Student: The target is a DUF1566 domain-containing protein from a Myxococcales bacterium. Where does this 64-residue minibinder sit on it?

Target: MTRRAATAAALLLLPGLVRADAPTGQYEAYLSTQITISDAKTHLQWTRAVPAGQQSLSQIVCSTRLPSVRELATLLDNEPATVYDDKGLPQRIYIDTNAFPGTPRGNFWTSTATPEGKVFVVNFGTGEISLVDPAVTKAHVRCVVNY

Starting binder: QEHEVKKKYLSAGLEFDYLVSEYKQASSSDTERKKRLKKEIEEAKKAIKRLKEELEEIRRERQQ

Predicted complex (target, then binder):
Amino acid sequence: MTRRAATAAALLLLPGLVRADAPTGQYEAYLSTQITISDAKTHLQWTRAVPAGQQSLSQIVCSTRLPSVRELATLLDNEPATVYDDKGLPQRIYIDTNAFPGTPRGNFWTSTATPEGKVFVVNFGTGEISLVDPAVTKAHVRCVVNY
Amino acid sequence: QEHEVKKKYLSAGLEFDYLVSEYKQASSSDTERKKRLKKEIEEAKKAIKRLKEELEEIRRERQQ
């Protein structure tokens, strides 16, 4: 009776293990059904889905926490992907759309404020970081934790 | 394993935040979506409580 062959070596031959869609090694392996994304380079864990609507800063709910501008900027991808708007026209988006599908092309709130009370936002549709007046601005939210 | 339970606990917290944001954004006239989201929010709260208790138990057992 032959003993069962160990096939662990076959896993070392899978070409997909050496290819990355974003900066190599940034996001831990994730399933299509996964509701959070773990960033191995920053040790941050993110909500994967984002509510479609924009909210004022006072309306935002992150029982976990709102990211700082530095933390949120780590999701910016300098090689933008293509997404399609309501008219079917191509648009740029500056985030890994496999990791973060459905990310809106607008401003996202951060917890980083100036002493004058302006707040930094990150725009994944333009790749830009800007200051806004939270009293008159609505933006999207992606909550975060350290893991 | 503490690491795996911690990741599940943190993931449940992030899911709760997503669901609450969706609930707040849902139209008041979309009563079926609001009912579904409220049920999902309650389930997420229960999961968070259970995972927190599990994580605390693991940590207590590791004090030696």

Tutor: Its first helix lies across target strands carrying T36, Q45 and V145, and loops around P51 and S63. All structures and effects on binding here are computed predictions, not measurements.

Student: Does Q25L reduce the predicted affinity?

Tutor: No, it raises it. Leucine gives up a hydrogen bond to the target's G53 backbone but still rests against G53 and Q55 and adds P51, whose ring probably suits a nonpolar neighbor. This variant becomes the parent, the best design so far, on which swaps are made and judged.

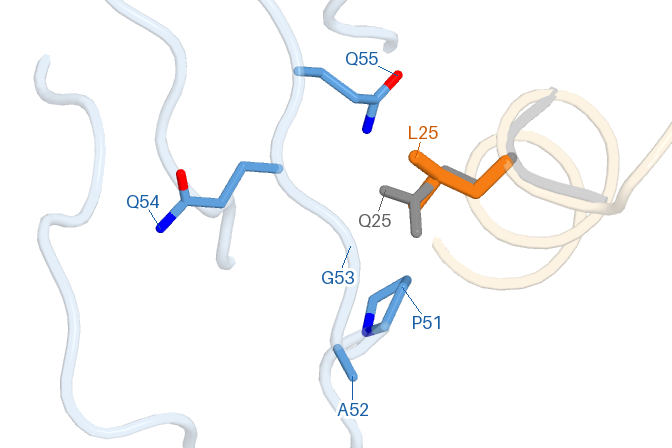
Q25L near target P51, G53 and Q55, with the old side chain gray, the new one orange and target residues blue. Only one of the repeated predictions is pictured each time, with dashes for its possible hydrogen bonds; a bond that most other predictions lack is treated as absent in the text.

Student: Is the target modelled as more firmly bound with G13S?

Tutor: No, about as firmly. Serine, like glycine, only grazes target S63 and T64. The parent stays.

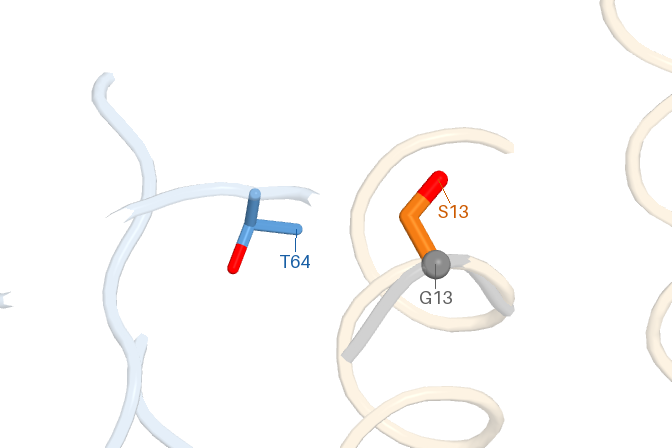
G13S beside target T64.

Student: Would you expect a stronger or weaker binder from K7R/L10N?

Tutor: Stronger, and both swaps carry forward. R7 keeps lysine's salt bridge to target E28 and adds a backbone hydrogen bond to Q45. N10 loses leucine's contact with target Y147, keeps V145, and hydrogen-bonds to Q45 and the N146 backbone. Binder S11 also gains a bond to Q45. This polar network may explain the gain, though neither swap is isolated.

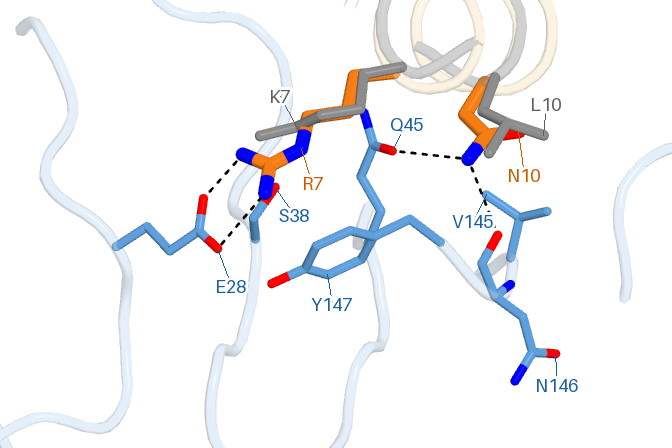
K7R/L10N with target E28, Q45, V145, N146 and Y147.

Student: Does D17N lower the computed affinity?

Tutor: Yes, sharply, leaving no reliable pose. Binder D17 hydrogen-bonds to both the backbones and side chains of target S63 and T64. Asparagine removes the charge and replaces an accepting oxygen with a donor, which probably fits those loop donors poorly.

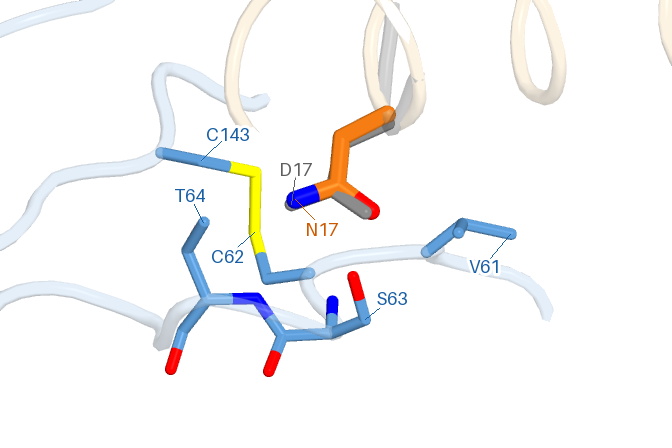
D17N overlaid on the parent's pose, near target S63 and T64.

Student: I'm curious whether N10A/D17L gives a firmer predicted hold than the parent.

Tutor: No, a far looser one, and the binder cannot be placed with confidence. Neither new side chain can hydrogen-bond, as N10 does with target Q45 and D17 with S63 and T64. Their shares of the loss cannot be separated.

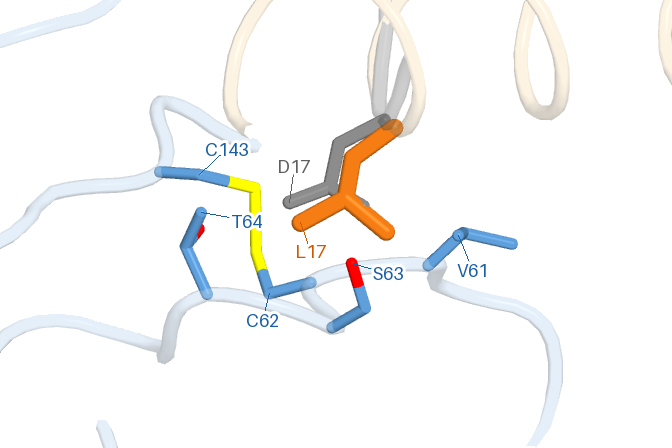
D17L overlaid on the parent's pose, near target C62, S63 and T64.

Student: With D17R, would you call the modelled binding stronger or weaker?

Tutor: Much weaker. The binder adopts a different pose, with arginine hydrogen-bonding to target N78 and the G127 backbone and leaning on I129. A long, positive side chain presumably cannot use aspartate's niche, so the parent keeps D17.

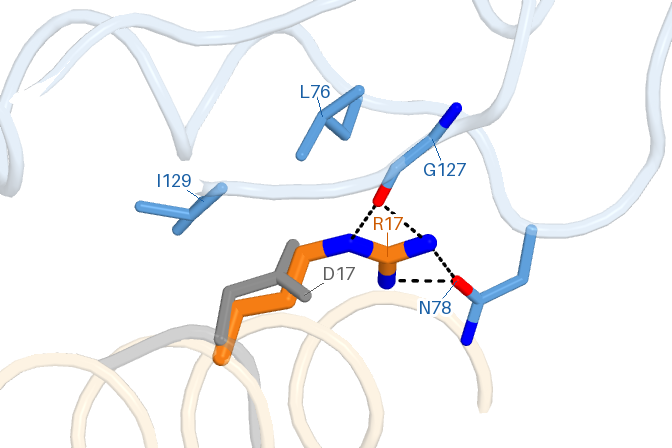
D17R near target N78, G127 and I129, with the parent overlaid on the new pose.

Student: Does R7Y/F16Y/E56D cost any predicted affinity?

Tutor: No, it adds some, making this the new parent. Y7 gives up target E28 and Y147, but hydrogen-bonds to T36 and lies against Q45, keeping the backbone bond there. Position 16 only brushes target S63 either way, and 56, on the second helix, has no lasting contact. That points to Y7, though the three swaps come together.

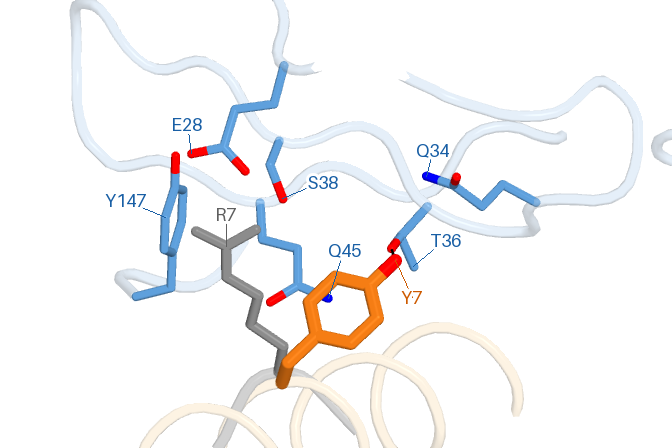
R7Y among target E28, T36, Q45 and Y147.

Student: Is D17M expected to hold the target more firmly?

Tutor: No, far less firmly, and no dependable pose emerges. Methionine's largely nonpolar chain likely cannot replace the hydrogen bonds to target S63 and T64.

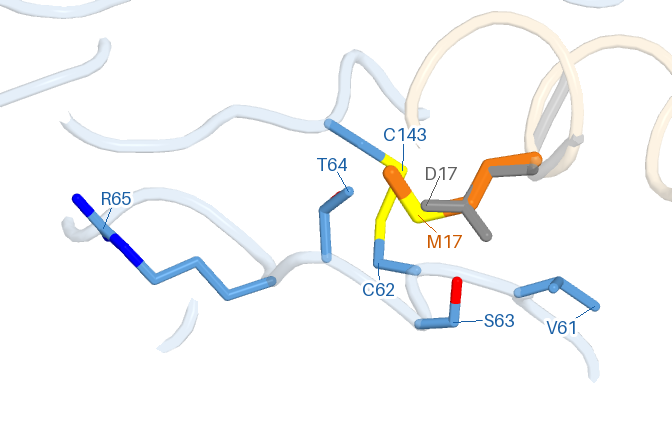
D17M overlaid on the parent's pose, near target S63, T64 and C143.

Student: Would E15A/E40A make a stronger or weaker binder in the predictions?

Tutor: Weaker. A15 loses the salt bridge to target R4 and most of the packing against I35. Binder position 40 has no steady contact before or after, so 15 is the likelier cause, though an indirect effect remains possible.

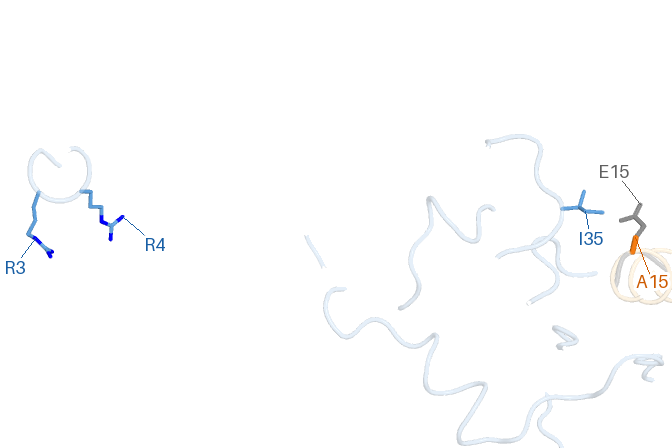
E15A near target R4 and I35.

Student: Does D17G reduce the expected affinity?

Tutor: Yes, greatly. Glycine merely skims target V61 and S63, and the bonds to S63 and T64 vanish. Since removing the side chain also hurts, crowding alone seems unlikely to explain the other losses here.

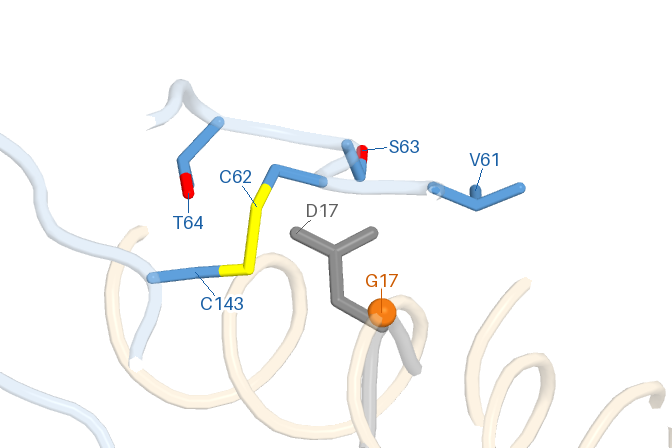
D17G beside target V61, S63 and T64.

Student: Does K6R/E22D/L25I leave the target more firmly bound in the model?

Tutor: No, less firmly. The shorter D22 loses glutamate's hydrogen bond to the target's A52 backbone. I25 keeps leucine's partners, and position 6 stays marginal. Binder S21 also leaves target P51, while binder Y18 gains T47. A looser grip on the P51 loop is plausible, but no single swap can be blamed.

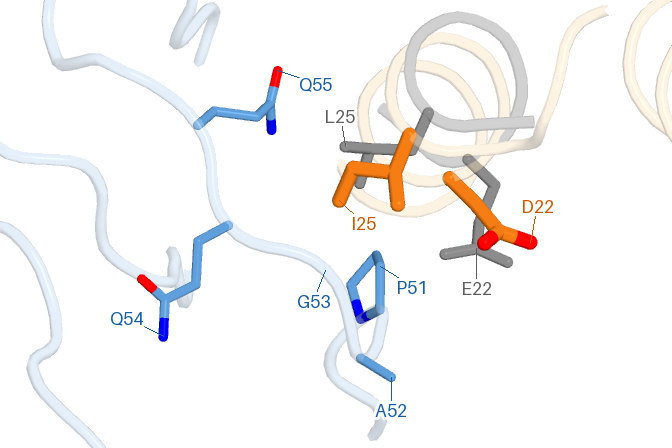
E22D/L25I along target P51, A52, G53 and Q55.

Student: And E15K/V20R/E22D: stronger or weaker?

Tutor: Weaker, by prediction. K15 still meets target I35, but puts a positive charge where glutamate pairs with R4. R20, like valine, rests on target V61, and D22 loses the A52 bond and hardly reaches P51. Binder S11, L14 and S21 lose target T36, T47 and P51 respectively, apparently outweighing new packing by binder K6 and Y18.

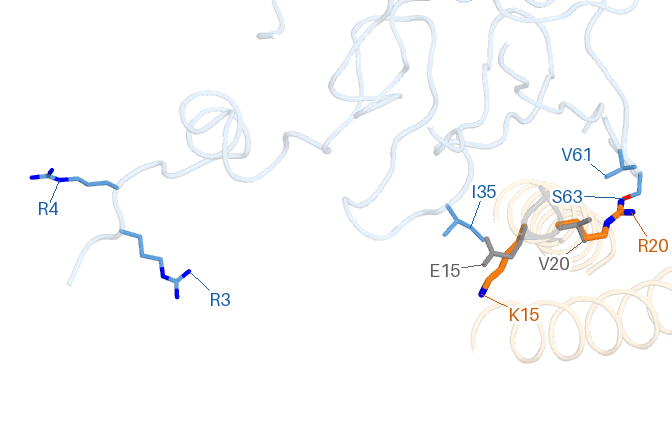
E15K/V20R with target R4, I35 and V61.

Student: Does Y7H/S11N/L25A lower the modelled affinity?

Tutor: Yes, it does. H7 hydrogen-bonds to target S38 instead of T36, while N11 keeps serine's bonds to T36 and Q45. A25 is too short for leucine's packing against target P51, G53 and Q55, a plausible cause that this variant does not isolate.

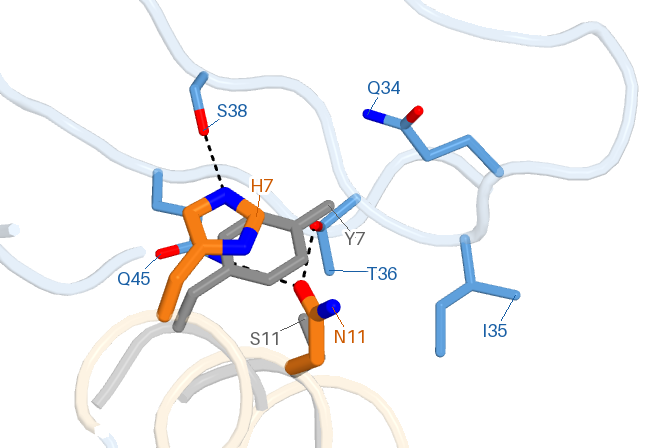
Y7H/S11N near target T36, S38 and Q45.

Student: I wonder whether E15L tightens the predicted hold.

Tutor: No, it is about as firm, so the parent stays. Leucine loses the salt bridge to target R4 but keeps contact with I35. The bridge therefore looks dispensable. The alanine and lysine variants may instead suffer from lost packing, a positive charge or their accompanying swaps.

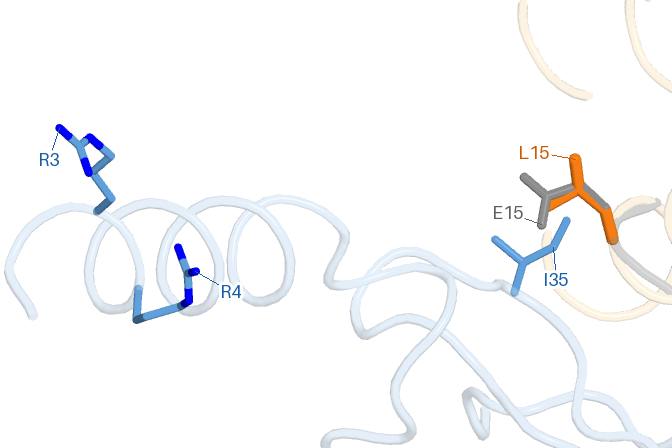
E15L beside target R4 and I35.

Student: If S11F were made, would you predict stronger or weaker binding?

Tutor: Far weaker, with no trustworthy pose. Serine hydrogen-bonds to target T36 and Q45, as asparagine can. A phenyl ring cannot, and is probably too bulky for the space.

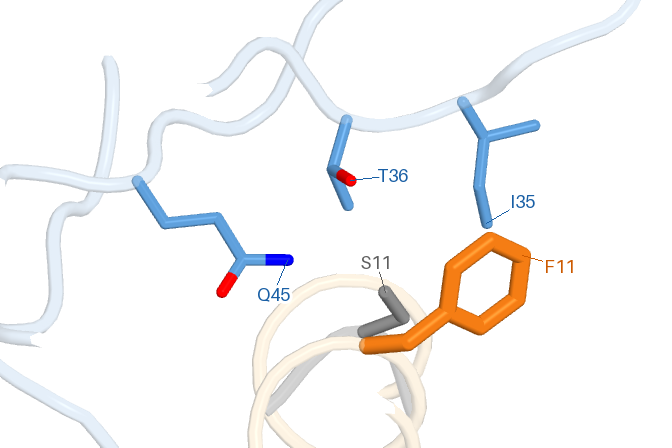
S11F near target I35, T36 and Q45.

Student: Does K24R reduce the computed affinity?

Tutor: No, it leaves it about as is. Either long, positive side chain hydrogen-bonds to the target's Q59 backbone. The parent keeps lysine.

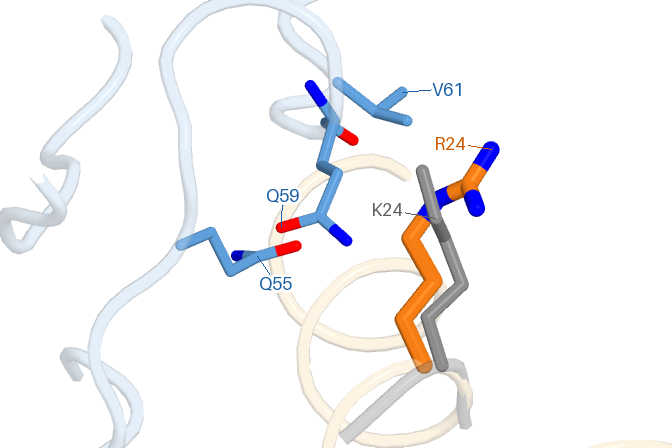
K24R near target Q55, Q59 and V61.

Student: Is the target predicted to be bound more firmly with S21N?

Tutor: Yes, more firmly, and the swap is kept. Asparagine retains serine's contact with target P51, reaches V61, and hydrogen-bonds to Q55 and the V61 backbone. Its longer amide seems to bridge the two stretches of loop. Binder K24 also settles against target Q59.

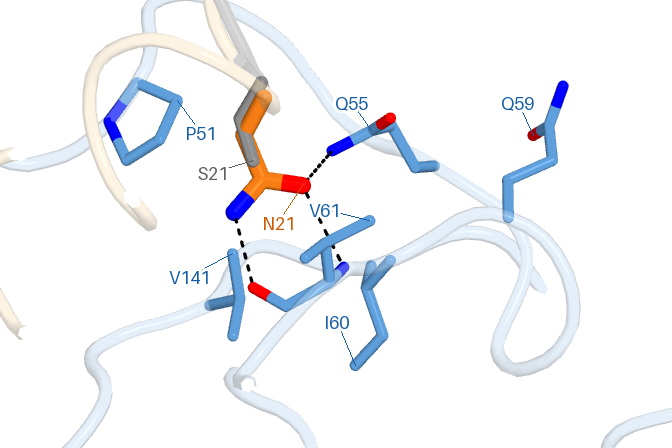
S21N among target P51, Q55, Q59 and V61.

Student: Which design comes out best overall?

Tutor: That variant, which carries K7Y/L10N/F16Y/S21N/Q25L/E56D relative to the start and is predicted to bind far better, with a confidently modelled interface.

Final binder: QEHEVKYKYNSAGLEYDYLVNEYKLASSSDTERKKRLKKEIEEAKKAIKRLKEELDEIRRERQQ

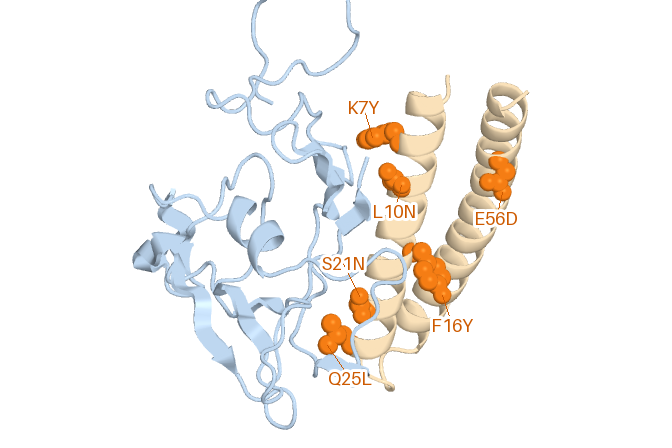
The final complex, with the target pale blue, the binder pale orange and side chains that differ from the start as orange spheres.

Student: So what does this target want from a binder?

Tutor: Above all, the predictions favor aspartate at binder position 17, facing target S63 and T64. Nearby, binder L14 nestles against the strands and Y18 against target A49, V50 and P51, though neither is varied.

Toward the helix's start, they favor hydrogen-bonding Y7, N10 and a small, polar S11 around target T36 and Q45. Farther along, they favor an amide at 21, leucine at 25 against target P51, and probably glutamate's reach at 22. Position 15 accepts glutamate or leucine, and 24 lysine or arginine.

They argue against replacing D17, even with asparagine, or putting a bulky ring at 11. More tentatively, since those swaps come in groups, they disfavor shortening 22 or 25, and alanine or lysine at 15.